The target is acetolactate synthase from Maritimibacter, possibly a single domain of it.

Target sequence: MRRHIYFTTTEGYAGLIRPLDHARRMGFDLISVAAHQHGEGLDVTLTLAGLTDGAVATLAARIDGGLGCAITAPSEVAA

Starting antibody Fv, numbered sequentially along each chain: VH: EVQLVESGGGLIQPGGSLRLSCAASGFTFSSYRMSWVRQAPGKGLEWVSVILPNGYTFYADSVKGRFTISRDNSKNTLYLQMSSLRAEDTAVYYCARIKFTYLEYWGQGTMVTVSS VL: DIQMTQSPFTLSASVGDRVTITCRASQSGSKYLNWYQQKPGKAPKLLIYATSKLQSGVPSRFSGSESGTDFTLTISSLQPEDFATYYCQQHSMGIYTFGQGTKVEIK

In silico complex, binder last:
Amino acid sequence: MRRHIYFTTTEGYAGLIRPLDHARRMGFDLISVAAHQHGEGLDVTLTLAGLTDGAVATLAARIDGGLGCAITAPSEVAA
Amino acid sequence: EVQLVESGGGLIQPGGSLRLSCAASGFTFSSYRMSWVRQAPGKGLEWVSVILPNGYTFYADSVKGRFTISRDNSKNTLYLQMSSLRAEDTAVYYCARIKFTYLEYWGQGTMVTVSS
Amino acid sequence: DIQMTQSPFTLSASVGDRVTITCRASQSGSKYLNWYQQKPGKAPKLLIYATSKLQSGVPSRFSGSESGTDFTLTISSLQPEDFATYYCQQHSMGIYTFGQGTKVEIK
Repeated sequence: MRRHIYFTTTEGYAGLIRPLDHARRMGFDLISVAAHQHGEGLDVTLTLAGLTDGAVATLAARIDGGLGCAITAPSEVAA
Repeated sequence: EVQLVESGGGLIQPGGSLRLSCAASGFTFSSYRMSWVRQAPGKGLEWVSVILPNGYTFYADSVKGRFTISRDNSKNTLYLQMSSLRAEDTAVYYCARIKFTYLEYWGQGTMVTVSS
Repeated sequence: DIQMTQSPFTLSASVGDRVTITCRASQSGSKYLNWYQQKPGKAPKLLIYATSKLQSGVPSRFSGSESGTDFTLTISSLQPEDFATYYCQQHSMGIYTFGQGTKVEIK
């Protein structure tokens, strides 16, 4: 089952790479990444699979707690 | 020159419906998350809703199922459709542009009064 | 359930005073906190973002700081135009939460 994670970052590449590395280390399957510039920051959608809803919530909390990163909407089931 | 101008406020009876508009100018509206925030007379600020550039929406528990945020990017306009209005919805409603985790620019607000 | 505890609710001060307003954030929330100023009859205005960064056009007498879960807004020398209500705001997991406000009044 696929899940979307929506977040924003002000930290450029580091703000994208750190969340992706968290997902990789947790063992998620990466389905897609979409990142769009928003002023000096990025708005990012991750589409992930392969783990539980609890693991998705853990990753989202890590992203929200990371330097210059914030979750912008609740996670949801991807089509 | 970011400008946000709310309109559509007024007096309405409980159970009624009202649609608020927020006209945006001076920035690329379609690229920004937008929010509604309200303030009851003499009270503090209460976040109401957010809409992402991709159309995803999220609401405060107090308004879920009664309010709908939407946007028309071709008209640079944000909307709040309010239904099943209650006395506790009486407030000045502000629209705001979001950057990162903060409400960067605010409109001047429009007053909604829900009273018999 | 995320809560912001702001103190004091009301503060009386004179022009030239050092003013300190405190906001206690939820342990589960974002570490960054924002501050807004609202004058009577006006919309709120962003003052400080990301705990300590001044929004463009905000005078340097305003500063923000953090110690643990306590966040502080300081006005080093209160000016007549600073009599207003101040709100802190936290973001966590897509939710925006405001403190109750602190009204700074003429003594």

All structures and binding outcomes here come from computation, and none has been measured.

What happens in the first trial, when VH F58W enlarges an aromatic side chain in CDR-H2?

Prediction: The modelled interface improves. VH Phe58 rests against target Pro74, and tryptophan keeps that contact while also reaching Glu76. Nearby, VH Tyr56 gains a hydrogen bond to the backbone of target Pro74. The broader ring probably covers this loop more fully. The variant becomes the baseline, the design on which further substitutions are made.

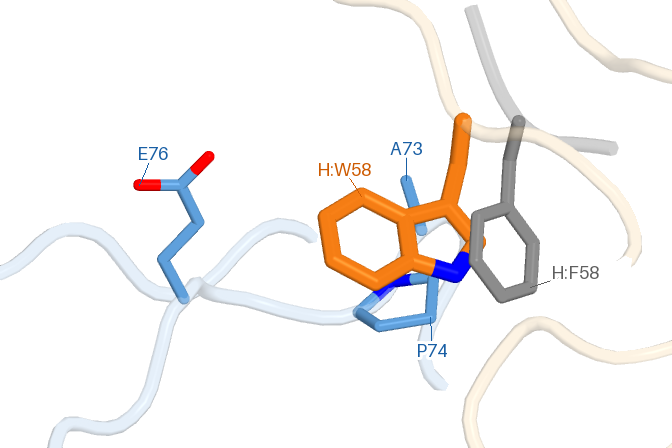
VH F58W is shown by target Ala73, Pro74 and Glu76, with the old side chain gray, the new one orange and target residues blue. Here and below, any dashes link polar atoms that lie close in one sampled model; only those that persist from model to model count as bonds in the text.

How does the baseline respond to VH L52D and K99L together with VL Y32F?

Prediction: The variant is expected to be a much weaker binder. The model cannot place it reliably on the target. In the baseline, VH Leu52 in CDR-H2 lies against target Tyr6 and Ala73, a patch that probably suits a charged aspartate poorly. VL Tyr32 in CDR-L1 hydrogen-bonds to the backbone of target Gly68, which a phenylalanine ring cannot do. VH Lys99 in CDR-H3 has no consistent partner here. The separate effects are unresolved.

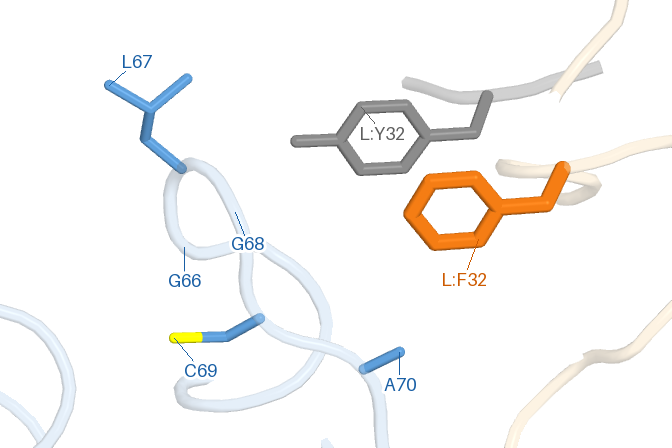
VL Y32F is shown beside target Gly66 through Ala70.

What if CDR-L3 receives two tyrosines, through VL H91Y and M93Y?

Prediction: The pair is strongly disfavored by the calculation. No dependable binding pose emerges. VL His91 normally touches target Ala70 and hydrogen-bonds to the Ile71 backbone, while VL Met93 nestles among target Ala60, Ala61, Asp64 and Ile71. Large, rigid rings may crowd a surface that the flexible methionine can follow, though either substitution could be responsible.

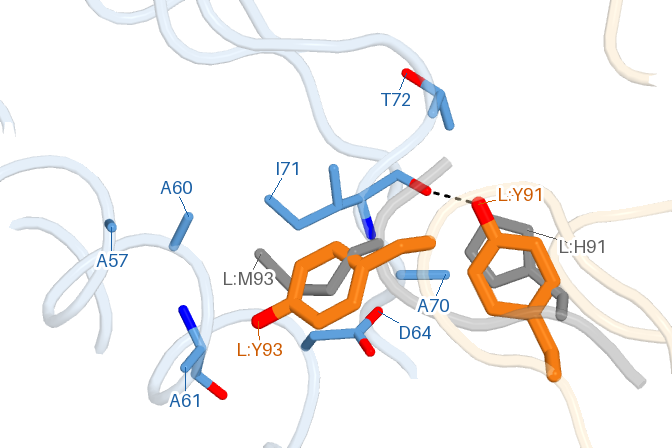
VL H91Y and M93Y are shown with target residues including Ala60, Asp64, Ala70 and Ile71.

What comes of combining VH Y56F with VL G94R?

Prediction: The combination is predicted to be very harmful. The bound arrangement becomes uncertain. VH Tyr56 in CDR-H2 lies on target Tyr6 and Ala73, and phenylalanine lacks its hydroxyl for bonding to the Pro74 backbone. VL Gly94 in CDR-L3 makes a backbone-to-backbone hydrogen bond with target Ile71. Such a close approach may need glycine's small size or flexibility, but this trial does not isolate it.

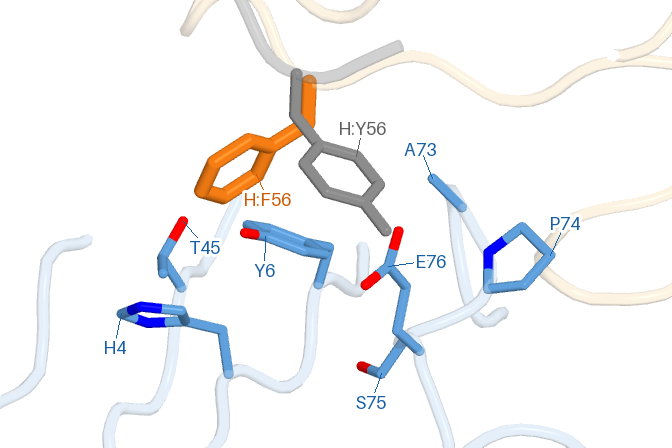
VH Y56F, laid onto the baseline pose, is shown near target Tyr6, Ala73 and Pro74.

How does the design fare with glycines introduced by VH Y56G and VL S92G?

Prediction: It is a poorer predicted binder. Without a side chain, VH position 56 loses its contacts with target Tyr6, Ala73 and Pro74. VL position 92 in CDR-L3 only brushes target Asp64, before and after. The lost packing is the likelier cause, although added loop flexibility could also contribute.

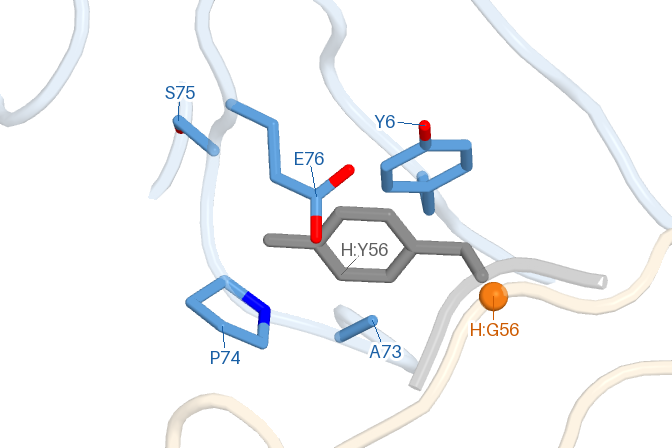
VH Y56G is shown with target Tyr6 and Ala73 through Glu76.

What does the conservative substitution VH L52V do on its own?

Prediction: The modelled interface deteriorates. Valine no longer keeps leucine's contact with target Tyr6 and Ala73. VH Trp58 picks up target Thr72 and Ala73, but VH Tyr56 loses its hydrogen bond to target Pro74. Both leucine and valine are hydrophobic, so this position seems to need reach as well as nonpolar character.

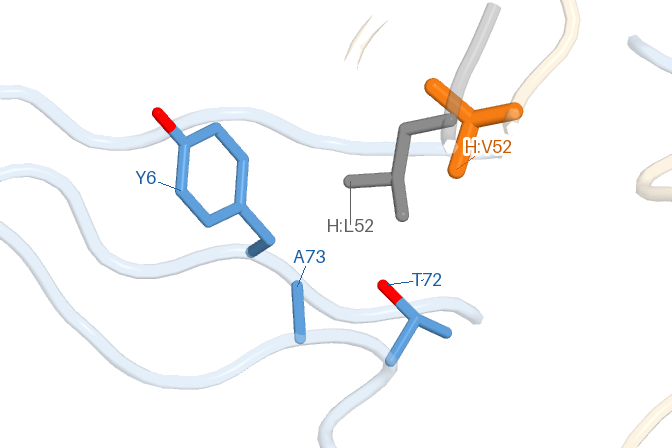
VH L52V is shown facing target Tyr6, Thr72 and Ala73.

Where do VH S31L, VH L52N and VL G94D take the design?

Prediction: This set is heavily disfavored by the calculation. It yields no trustworthy pose. VH Ser31 in CDR-H1 ordinarily touches target His38 and hydrogen-bonds to it through its own backbone. Asparagine puts a polar group where VH Leu52 meets target Tyr6 and Ala73, and aspartate adds bulk and charge where VL Gly94 pairs with target Ile71. These two changes are plausible causes, but neither is isolated.

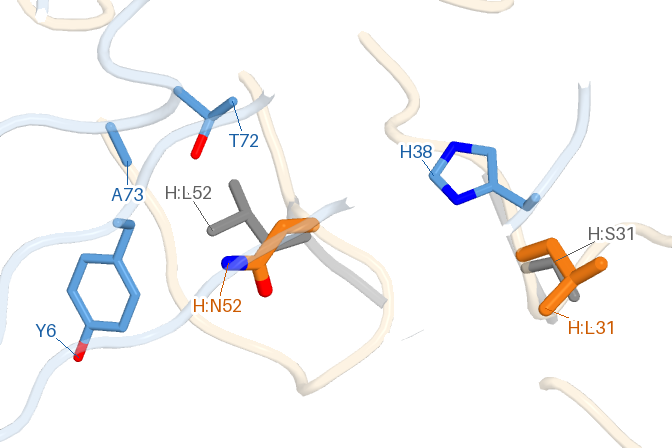
VH L52N and S31L, laid onto the baseline pose, are shown with target Tyr6, His38, Thr72 and Ala73.

What is the effect of VH F100H alongside VL Y32L?

Prediction: A weaker binder is expected. VH Phe100 in CDR-H3 spreads across target Thr8, Thr10, Gly68, Cys69 and Ala70. Histidine hydrogen-bonds to Thr8 and still touches Thr10, but gives up the rest. VL Leu32 loses the bond to target Gly68, and VH Arg33 stops packing against target Thr8. The new polar contact apparently does not repay these combined losses.

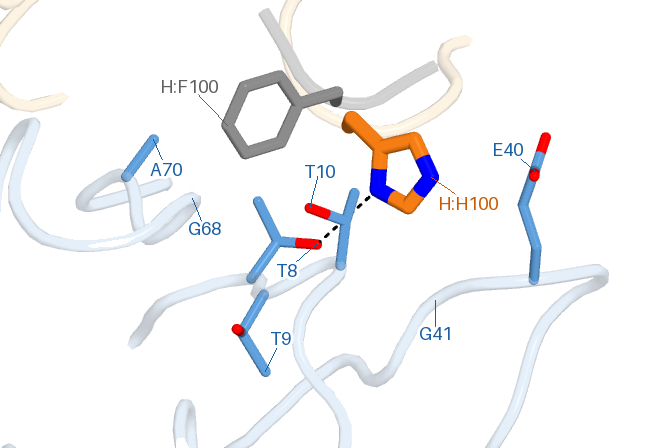
VH F100H is shown among target residues including Thr8, Thr10, Gly68 and Ala70.

How does a proline in CDR-H1, VH S31P, affect the baseline?

Prediction: Alone, it is predicted to be harmful. Proline still lies against target His38, but the backbone hydrogen bond disappears, consistent with proline having no amide hydrogen to donate. VH Trp58 gains contact with target Thr72 and Ala73, which seems insufficient compensation in this setting.

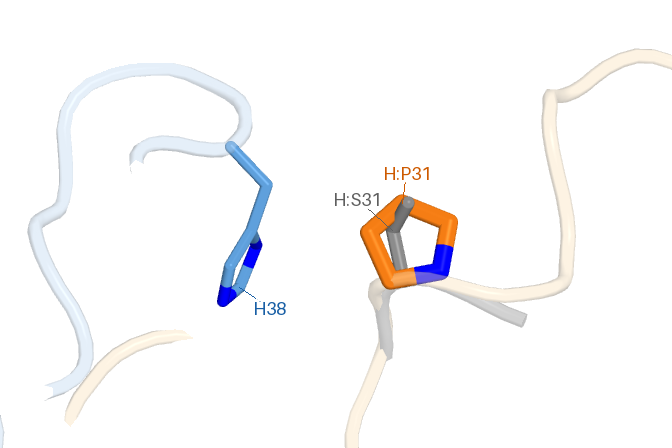
VH S31P is shown next to target His38.

What follows when the reversion VH W58F is paired with VH F100H?

Prediction: The result is a far poorer predicted binder. The model settles on no reliable complex. The substitutions shrink the ring lying on target Pro74 and Glu76 and make the ring over target Thr8, Thr10 and Gly68 through Ala70 more polar. Disturbing both patches at once may leave too little to hold the antibody in position.

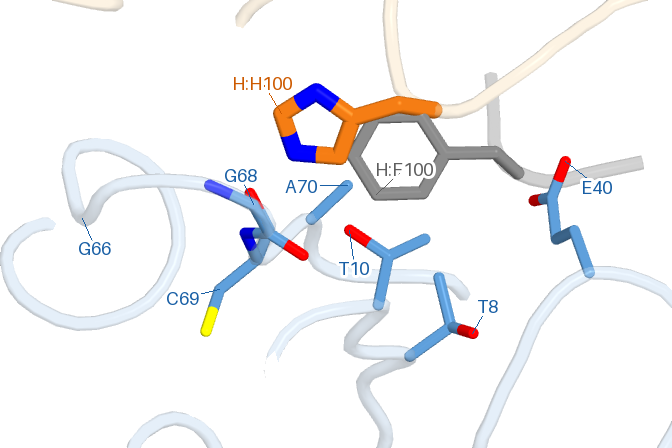
VH F100H is shown with target residues including Thr8, Thr10, Cys69 and Ala70.

How does CDR-L3 respond to the asparagines of VL S92N and G94N?

Prediction: The modelled interface deteriorates sharply. The antibody's placement is again uncertain. VL Ser92 only grazes target Asp64, whereas VL Gly94 bonds directly to the backbone of target Ile71. Positive, negative and neutral replacements for this glycine have now all accompanied large losses, suggesting a constraint of space or backbone shape rather than charge.

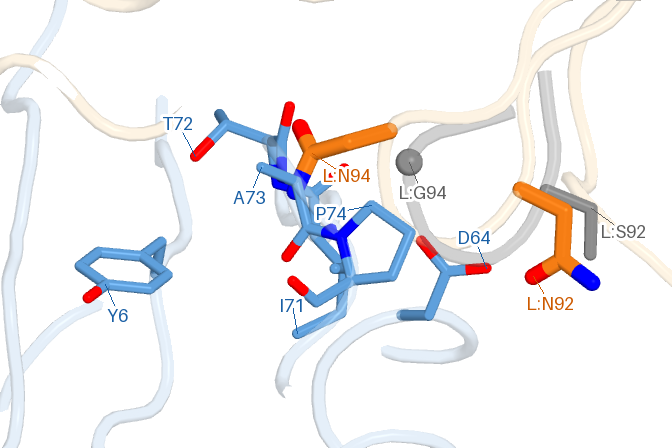
VL G94N and S92N, laid onto the baseline pose, are shown near target Asp64 and Ile71 through Pro74.

What about VH S31M and Y32F, together with VL G94P?

Prediction: The calculation strongly disfavors them. No convincing pose is found. In CDR-H1, methionine replaces the serine beside target His38, while VH Tyr32 has no stable contact to lose. Proline at VL position 94 restricts the backbone and removes its amide hydrogen, which could break the pairing with target Ile71. That is a likely explanation, though the VH changes may contribute.

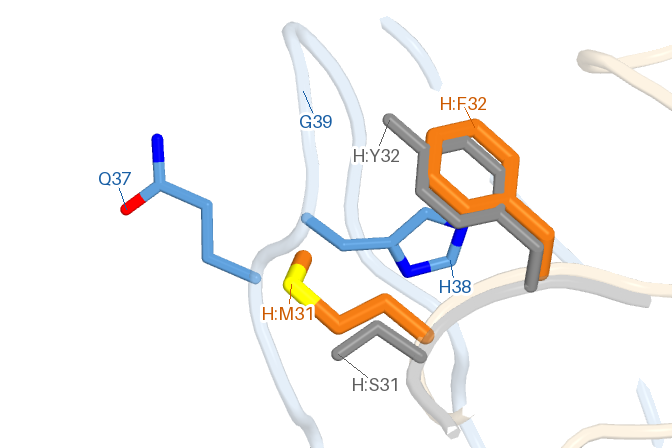
VH S31M and Y32F, laid onto the baseline pose, are shown by target Gln37, His38 and Gly39.

What happens when VH S31P, VH P53R and VL H91M arrive together?

Prediction: The variant is expected to be a stronger binder. In CDR-H2, VH Pro53 only skims target Asp43, but the long arginine reaches target His36, lying against it and hydrogen-bonding to it. VL Met91 keeps contact with target Ala70 and trades the Ile71 hydrogen bond for packing on Thr72. VH Pro31 again touches target His38 without a hydrogen bond.

Elsewhere, VL Ser92 now bonds to target Asp64, VL Tyr32 loses its bond to target Gly68, and VH Phe100 exchanges target Gly68 and Ala70 for Thr9. Since S31P alone is disfavored, the gain probably comes from one or both of its companions. All three enter the baseline.

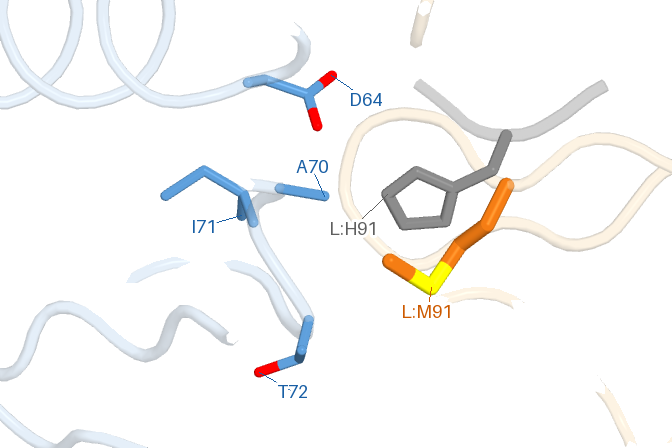
VL H91M is shown with target Asp64, Ala70, Ile71 and Thr72.

How does this baseline take VH P31N and F100V?

Prediction: The pair is predicted to be harmful. Asparagine makes only marginal contact with target His38, and the pose shifts. Valine leaves target Thr9 and Thr10, touching Thr8, His38, Asp43 and Thr72 instead. VH Arg33 switches from packing on target Thr72 to hydrogen-bonding with it, and VH Arg53 loses target His36. The phenylalanine ring may help fix the antibody's orientation, though its role is not isolated.

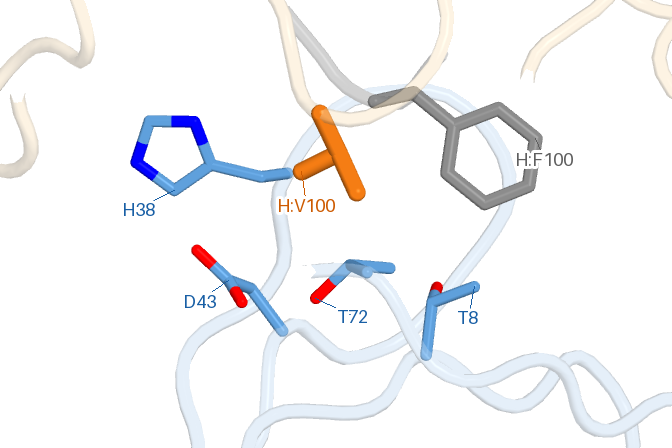
VH F100V is shown with target Thr8, His38, Asp43 and Thr72, the old binder laid onto the new pose.

What if two polar residues at the interface edge turn hydrophobic, through VH N54L and T101V?

Prediction: The design becomes a much poorer predicted binder. VH position 54 in CDR-H2 loses a faint contact with target Tyr6, while VH position 101 in CDR-H3 still only grazes target Ala70. VH Phe100 returns from target Thr9 to Gly68 and Ala70, and VL Tyr32 regains its bond to target Gly68. These modest changes do not explain so large a loss.

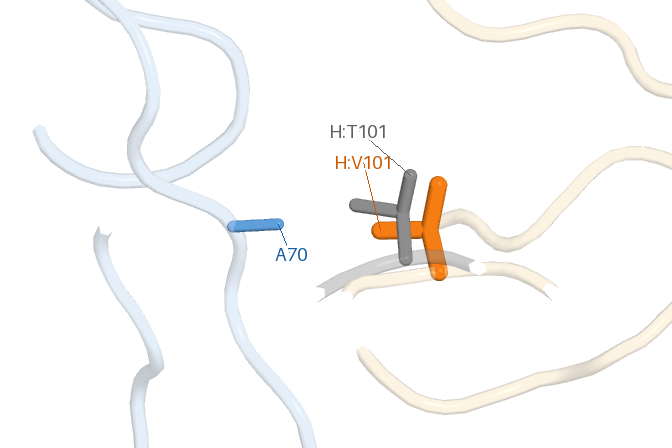
VH T101V is shown beside target Ala70.

What do the leucines of VH Y56L and K99L bring?

Prediction: They are favored by the calculation. VH Leu56 keeps target Tyr6 and reaches Val77, giving up the tyrosine's contacts with Ala73, Pro74 and Glu76, including the hydrogen bond. VH Trp58 extends onto target Thr72, Ala73 and Val77. VH Lys99, which in this baseline forms a salt bridge with target Glu40, becomes a leucine that just brushes His38 and Gly41. Better nonpolar packing may outweigh the lost polar contacts, though neither substitution can take the credit alone. Both are carried forward.

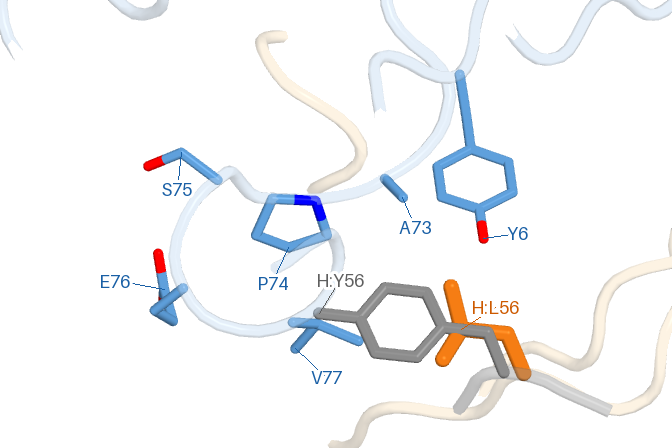
VH Y56L is shown with target Tyr6 and Ala73 through Val77.

How does the design respond to VH R33A with VH L56I?

Prediction: The modelled interface deteriorates greatly. VH Arg33 in CDR-H1 forms a salt bridge with target Asp43, hydrogen-bonds to Thr8 and lies against Thr8 and Thr72, and alanine keeps none of this. VH Ile56 retains target Tyr6 but swaps Val77 for Glu76. The pose shifts, and despite some new contacts, VH Pro31 leaves target His38 and VH Leu52 leaves target Tyr6. Losing the arginine is the likelier cause, although isoleucine's different branching may matter too.

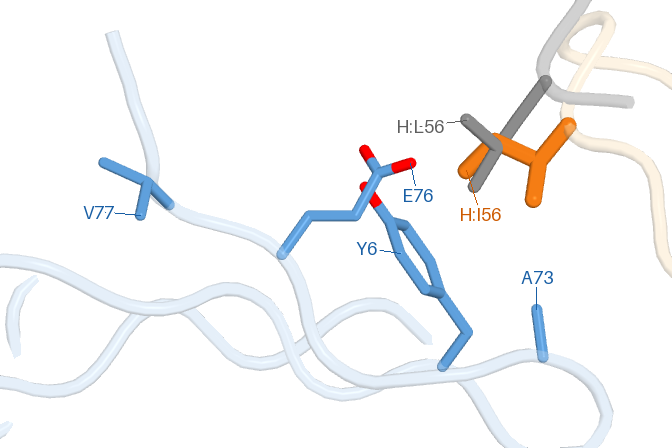
VH L56I is shown with target Tyr6, Ala73, Glu76 and Val77.

The best design overall carries VH S31P, P53R, Y56L, F58W and K99L, plus VL H91M. It is expected to be a much stronger binder than the starting antibody, and its interface is modelled with confidence.

Final sequence: VH: EVQLVESGGGLIQPGGSLRLSCAASGFTFSPYRMSWVRQAPGKGLEWVSVILRNGLTWYADSVKGRFTISRDNSKNTLYLQMSSLRAEDTAVYYCARILFTYLEYWGQGTMVTVSS VL: DIQMTQSPFTLSASVGDRVTITCRASQSGSKYLNWYQQKPGKAPKLLIYATSKLQSGVPSRFSGSESGTDFTLTISSLQPEDFATYYCQQMSMGIYTFGQGTKVEIK

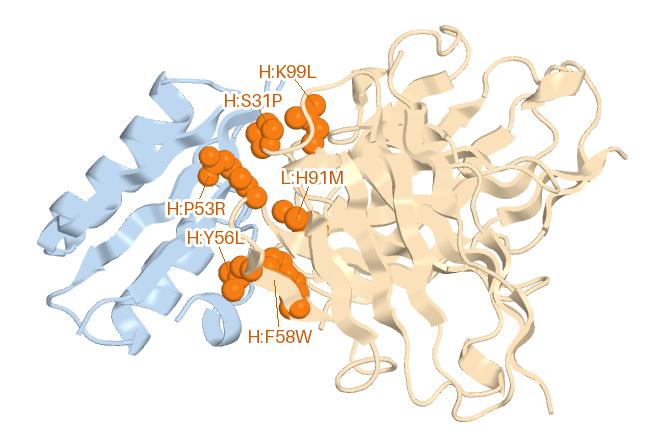
The final complex shows the target in pale blue, the binder in pale orange and side chains that differ from the start as orange spheres.

Against this target, the predictions favor nonpolar coverage of target Tyr6 and Thr72 through Val77, with leucines at VH positions 52 and 56 and a broad tryptophan at VH position 58. They favor phenylalanine at VH position 100 over target Thr8 through Thr10 and Cys69. Long, polar side chains suit the neighboring strands, where VH Arg33 meets target Asp43 and Thr8 and VH Arg53 meets target His36. In CDR-L3, the favored design has flexible methionines at VL position 91, against target Ala70 and Thr72, and VL position 93, against target Asp64 and Ile71. VL Gly94 pairs with the target Ile71 backbone.

The predictions argue against shorter or polar residues at VH positions 52 and 100, stripping the side chain from VH position 33 or 56, paired tyrosines at VL positions 91 and 93, and replacing VL Gly94. They also favor keeping VH Asn54 and Thr101, despite their faint contacts. Most of these preferences rest on combined substitutions, and the most direct evidence is for VH Trp58 and Leu52.